An exposed phenylalanine, projecting from a loop of the target, was the most distinctive residue of the binding site. The target was an AD domain-containing protein, and the starting design was a 77-residue minibinder. All structures and binding outcomes described here came from computation, and none was measured.

Target sequence: MDDMEHIVDPHFKEDPLYMKSLIGKEIEVKTVNKKAYKGFVYVIDPIFKTVVLHCNRKSESEYDTVIIMHHAIETLCVLSDEVNQWYLQTTKETVNSNITRKDSVKKWLQHMQINVAESGDILKVDDHLIILPPYELENCVSNNTIILERVRNILDQMPPDST

Starting design: GLSIEELLKEMRKAFAEGSEEKFEKVMEEVKNLSPEEQEQFREEFYKYFGVLEIEISNGEVKIVVGNKEYTAEEFLQ

This is the structural model for those sequences.
């Protein structure tokens, strides 16, 4: 019973998007030494799958923190799919950061006299290259190596925003 | 970057301090390792420390190794 119930979902082990989706949700973790922790997910490290919980949270600043190593997890159960209010700002900040970064990258490329168009969340450069969220150097995709290197060099010259 | 041995030492410090931020920083450095080195780091970490969980309450750190609990000072001895 203790080995098989609520075994970590294979998607959890190999799916960093799923791990990010748990941020702010209430879960219960039972450990191999028979302790149980119920709390809100602060972060799950996608490489080592270390779980950081905020337990017994009474306010924005009053809570206990439990860091649970992956090998200590016997079971993990999601208690609610709702993101708790104290974590909603973190989620919105990530989305807003991507929106701000998209606009900044677009303006920078236009300043460098490069044709840039938006298609939803995608920036298209001269019909040869696309830039995907979060719009970093590694998010540039093109079959043309010369254009790829040119755009990456231009992005690397971009002045930092306030962050 | 840091060697695996150096990363393990930094991880031990992060556990003893109960620092979420330092833990995340060490994990970010581990991302720069090859997949094989990441697996070696994980195996050495488990073999060397045996830590299951870290509880942080009212500024106090409790580190659980197997069925035993240690203060930060005891863990660093």
């Amino acid at each position: 019973m203790d080995d098989m119930e609520h075994i970590v979902d294979p998607h959890f082990k190999e799916d960093p998007l799923y791990m990010k989706s748990l941020i702010g949700k209430e879960i219960e973790v039972k450990t191999v030494n028979k302790k149980a922790y119920k709390g809100f997910v602060y972060v799950i490290d996608p490489i080592f799958k270390t779980v950081v919980l905020h337990c017994n949270r009474k306010s924005e600043s009053e809570y206990d923190t439990v860091i649970i190593m992956h090998h200590a997890i016997e079971t993990l159960c999601v208690l609610s799919d709702e993101v708790n209010q104290w974590y909603l700002q973190t989620t919105k900040e990530t989305v807003n950061s991507n929106i701000t970064r998209k606009d900044s990258v677009k303006k920078w490329l236009q300043h460098m006299q490069i044709n840039v168009a938006e298609s939803g969340d995608i920036l298209k450069v001269d019909d040869h290259l696309i830039i995907l969220p979060p719009y970093e150097l590694e998010n540039c995709v093109s079959n043309n190596t010369i254009i790829l290197e040119r755009v990456r060099n231009i992005l690397d010259q971009m002045p930092p925003d306030s962050t | 970057g840091l060697s695996i041995e150096e990363l393990l030492k930094e991880m031990r410090k992060a556990f003893a301090e109960g620092s979420e931020e330092k833990f995340e920083k060490v994990m970010e450095e581990v991302k720069n390792l090859s997949p094989e080195e990441q697996e070696q780091f994980r195996e050495e970490f488990y073999k060397y420390f045996g830590v299951l969980e870290i509880e942080i309450s009212n500024g106090e750190v409790k580190i659980v190794v197997g069925n035993k609990e240690y203060t930060a000072e005891e863990f660093l001895q």

The binder's second and third helices surrounded that residue, target Phe48, while its first strand and the preceding loop paired with the backbone of target Thr65, Ile67 and Met69. Each trial was made from, and compared with, the best design so far, called the reference. Residues belong to the binder unless assigned to the target.

Trial 1 changed isoleucine 54 to leucine in the first strand, where the backbone paired with target Ile67. The variant ranked lower and could not be placed reliably on the target. Beta-branched side chains suit strands, so leucine may have supported the pairing less well.

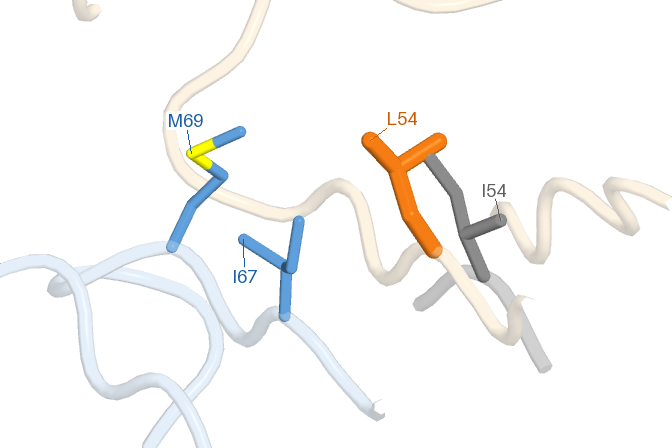
Isoleucine 54 to leucine beside target Ile67 and Met69, with the old side chain in gray, the new in orange and target residues in blue. In every panel, a dashed line is a polar contact in that particular model; the discussion ignores those that don't recur across predictions.

Trial 2 changed phenylalanine 41 to glutamine in the third helix, replacing a ring that rested against target Phe48. Predicted affinity was essentially unchanged. Glutamine made no lasting contact, and the binder shifted so that Ile54 rather than Phe15 met target Met69, perhaps compensating. The substitution was not kept.

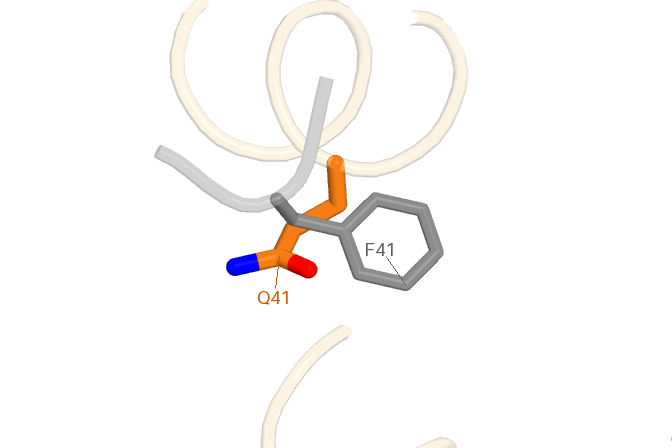
Phenylalanine 41 to glutamine, with the old binder superimposed on the new pose.

Trial 3 combined phenylalanine 15 to isoleucine with glycine 66 to glutamine. Phe15, in the first helix, touched target Met69, and the loop backbone at Gly66 hydrogen-bonded to target Asn33. The pair was predicted to destabilize the complex. No dependable binding geometry emerged, and the two effects could not be separated.

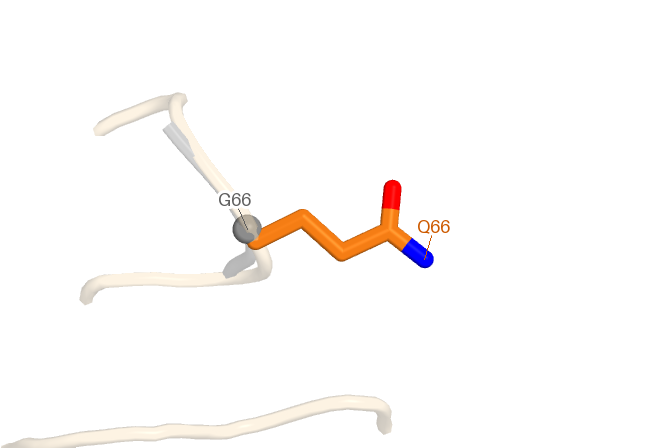
Glycine 66 to glutamine, with the variant superimposed on the earlier pose.

Trial 4 changed glutamine 38 to tryptophan and glutamate 55 to tyrosine. Gln38, in the third helix, grazed target Ile47 and Phe48, while strand residue Glu55 formed a salt bridge with target Lys35 and a hydrogen bond with target Tyr37. Predicted affinity decreased, and the binder's placement became uncertain. Either the lost charge pair or the added bulk could have been responsible.

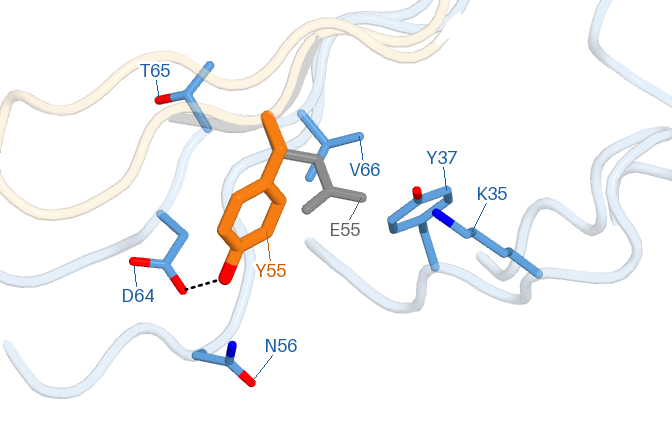
Glutamate 55 to tyrosine near target Lys35, Tyr37 and Val66.

Trial 5 made two loop substitutions, valine 51 to glutamate and asparagine 58 to glycine. The Val51 backbone hydrogen-bonded to target His71, and Asn58 only brushed target Asp64. This design ranked lower, with no well-defined complex from which to read a cause.

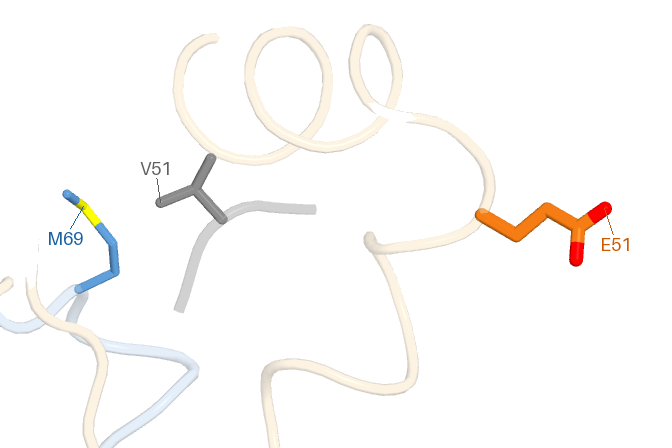
Valine 51 to glutamate near target Met69, with the variant superimposed on the earlier pose.

Trial 6 changed leucine 52 to tyrosine, at a loop position that touched target Val32 and Ala72 and paired with the backbone of target Met69. The ranking hardly moved, and leucine stayed. Tyrosine preserved those contacts and also reached target Asn33 and His71, suggesting that extra contact here was of little value.

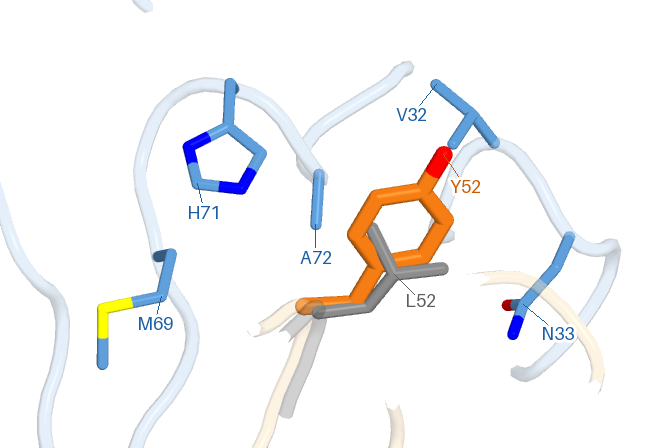
Leucine 52 to tyrosine among target Val32, Asn33, Met69, His71 and Ala72.

Trial 7 changed phenylalanine 23 to tyrosine in the second helix, where the ring lay against target Thr50. Predicted affinity increased greatly, and the variant became the reference. Tyr23 hydrogen-bonded to target Asp45, and Gly50 gained a backbone bond with target His71, although Glu20 lost its bonds to target His54 and Thr65. The hydroxyl probably helped by giving the carboxylate a partner while preserving the aromatic ring.

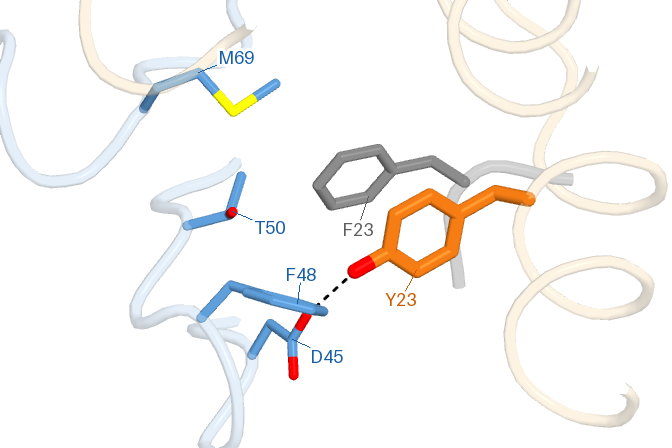
Phenylalanine 23 to tyrosine beside target Asp45, Phe48, Thr50 and Met69.

Trial 8 changed arginine 42 to proline in the third helix, next to target Phe48. The substitution was predicted to destabilize the complex. Proline still touched that ring, but Tyr46 lost its hold on it, and Gly50 lost its bond to target His71. Lacking an amide hydrogen, proline may have distorted the helix.

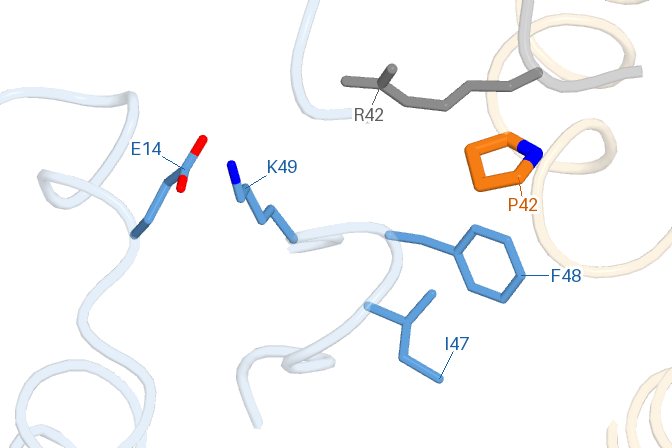
Arginine 42 to proline near target Ile47, Phe48 and Lys49.

Trial 9 changed valine 30 to alanine, at a second-helix position with no persistent target contact in the reference. The variant ranked lower. Alanine grazed target Ile47, while the bonds from Tyr23 to target Asp45 and from Gly50 to target His71 disappeared, pointing to an indirect effect on how the binder sat.

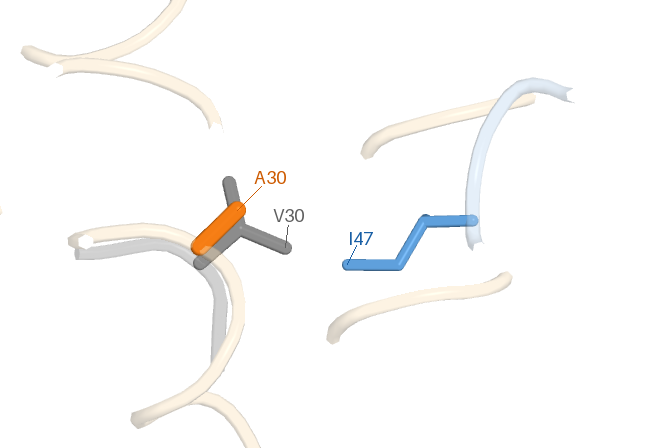
Valine 30 to alanine near target Ile47, with the old binder superimposed on the new pose.

Trial 10 paired valine 30 to alanine with glutamate 53 to isoleucine. Val30 had no stable partner on the target, whereas strand residue Glu53 hydrogen-bonded to target Thr31, Asn33 and Tyr37. The pair was predicted to stabilize the complex, and both were carried forward. Ile53 nestled among target Thr31, Tyr37, Ile68 and Ala72, while Ala30 stayed largely clear. Since alanine alone had ranked lower, the gain probably came from isoleucine, whose branched hydrocarbon suited this fairly nonpolar patch.

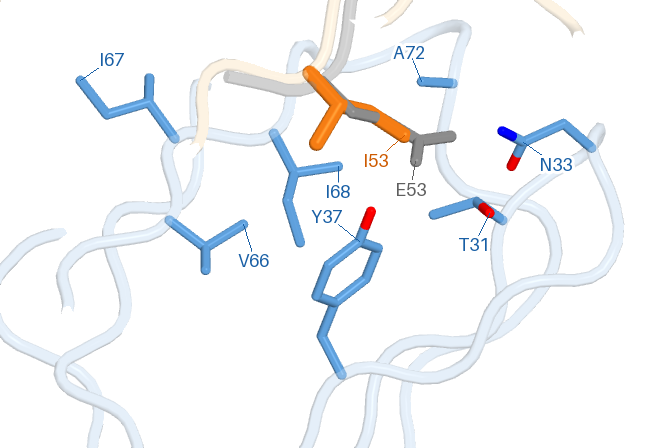
Glutamate 53 to isoleucine among target Thr31, Tyr37, Ile68 and Ala72.

Trial 11 changed phenylalanine 49 to aspartate in the third helix, where the ring lightly touched target Met69. Predicted affinity decreased. Aspartate found no lasting partner, and Gly50 lost its backbone bonds to target His71 and Ala72. The ring may have helped position the adjoining loop.

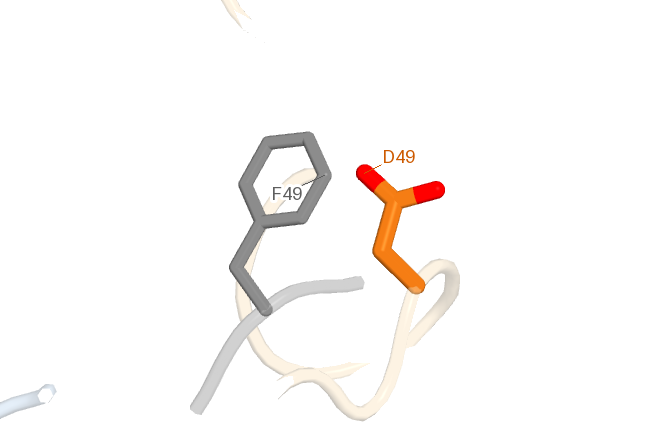
Phenylalanine 49 to aspartate, with the old binder superimposed on the new pose.

Trial 12 changed glutamate 20 to methionine in the second helix, where glutamate by then only skimmed target Tyr42. The design ranked higher and became the reference. Methionine lay across target Tyr42, Val52, Thr65 and Ile67, and Glu24 gained a hydrogen bond to target Tyr42. A flexible, uncharged chain plausibly matched this mostly hydrophobic surface better than a carboxylate.

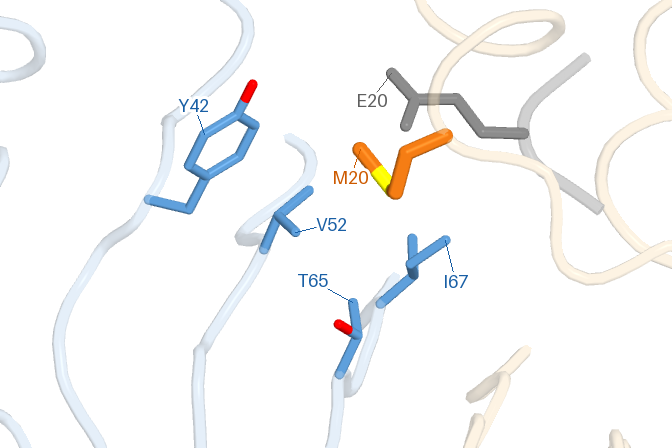
Glutamate 20 to methionine beside target Tyr42, Val52, Thr65 and Ile67.

Trial 13 changed isoleucine 53 to phenylalanine, within the patch formed by target Thr31, Tyr37, Ile68 and Ala72. Predicted affinity decreased sharply. The ring reached target Asn33 and Lys35 but left target Ala72, and Gly50 and Val51 lost contacts with target His71. Shape apparently mattered here as well as hydrophobicity.

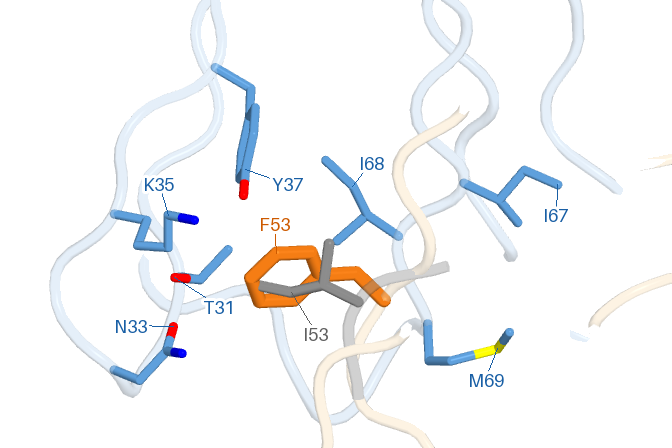
Isoleucine 53 to phenylalanine among target Thr31, Asn33, Lys35, Tyr37 and Ile68.

Trial 14 changed phenylalanine 49 to isoleucine, at the helix position bordering target Met69. This was predicted to destabilize the complex severely. Isoleucine made no sustained contact, Gly50 lost its bond to target His71, and Ile53 parted from target Ile68. With both charged and aliphatic replacements disfavored, the ring's size or shape seemed to support the neighboring loop.

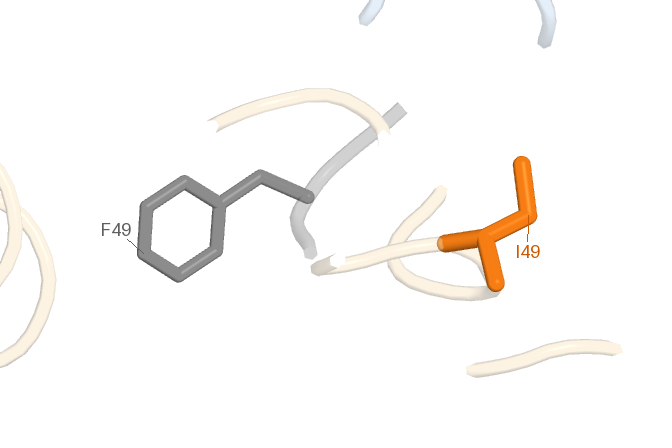
Phenylalanine 49 to isoleucine, with the old binder superimposed on the new pose.

Trial 15 changed glutamate 24 to tyrosine in the second helix, where glutamate touched and hydrogen-bonded to target Tyr42. The variant ranked far lower. The new ring met target Val43 instead, Met20 lost contact with target Tyr42, and the bond from Gly50 to target His71 disappeared. The bulkier residue may have displaced the helix.

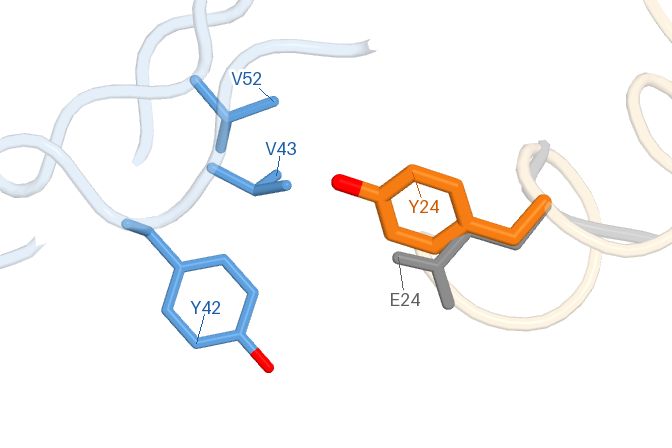
Glutamate 24 to tyrosine near target Tyr42, Val43 and Val52, with the old binder superimposed on the new pose.

Trial 16 changed alanine 30 to glutamate, where the methyl group just reached target Ile47. Predicted affinity increased, making this the reference. Glutamate had no consistent target contact, so direct interactions did not explain the gain. Elsewhere, Tyr23 recovered its bond to target Asp45, which had lapsed, and Arg42 met target Ile47, while Met20 and Glu24 lost interactions with target Tyr42.

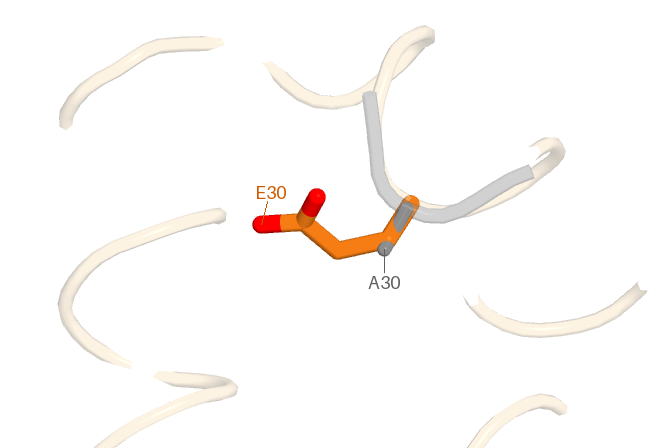
Alanine 30 to glutamate, with the old binder superimposed on the new pose.

Trial 17 changed glycine 66 to histidine, in the loop whose backbone hydrogen-bonded to target Asn33. The two designs ranked about equally, and glycine was retained. Histidine made the same backbone bond, and its side chain apparently added little.

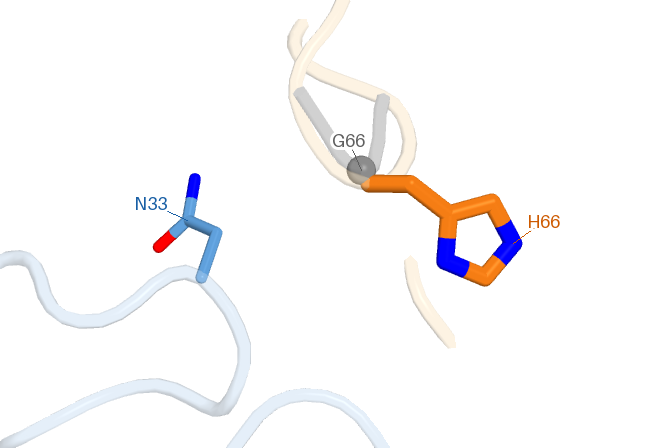
Glycine 66 to histidine beside target Asn33.

The best design was that of trial 16, which differed from the start by Met20, Tyr23, Glu30 and Ile53. It ranked far higher than the starting design, and its interface was predicted with confidence.

Final design: GLSIEELLKEMRKAFAEGSMEKYEKVMEEEKNLSPEEQEQFREEFYKYFGVLIIEISNGEVKIVVGNKEYTAEEFLQ

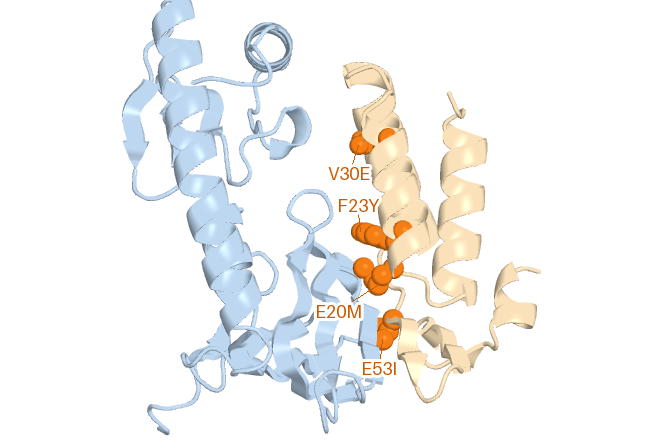
The final complex, with the target in pale blue, the binder in pale orange and side chains that differ from the start as orange spheres.

Overall, the predictions favored a binder that paired its backbone with the target at positions 50, 52, 54 and 56. Along that segment they preferred isoleucine at 54 and at 53, the latter facing target Tyr37 and Ile68, while Glu55 remained opposite target Lys35. On the second helix they favored a flexible hydrophobic residue at 20, against target Val52 and Ile67, and especially an aromatic hydrogen-bond donor at 23, facing target Asp45. Met27, Phe41, Arg42, Phe45 and Tyr46 enclosed target Phe48, although position 41 tolerated glutamine.

Residues with little direct contact also counted, with phenylalanine preferred at 49 and glutamate over alanine at 30. The predictions disfavored proline at 42 and the aromatic replacements at 24 and 53, and gave no reward for larger residues at 52 or 66. Many lower-ranked variants lost the backbone bond between Gly50 and target His71, suggesting that substitutions that disturb this loop, even from a distance, are best avoided.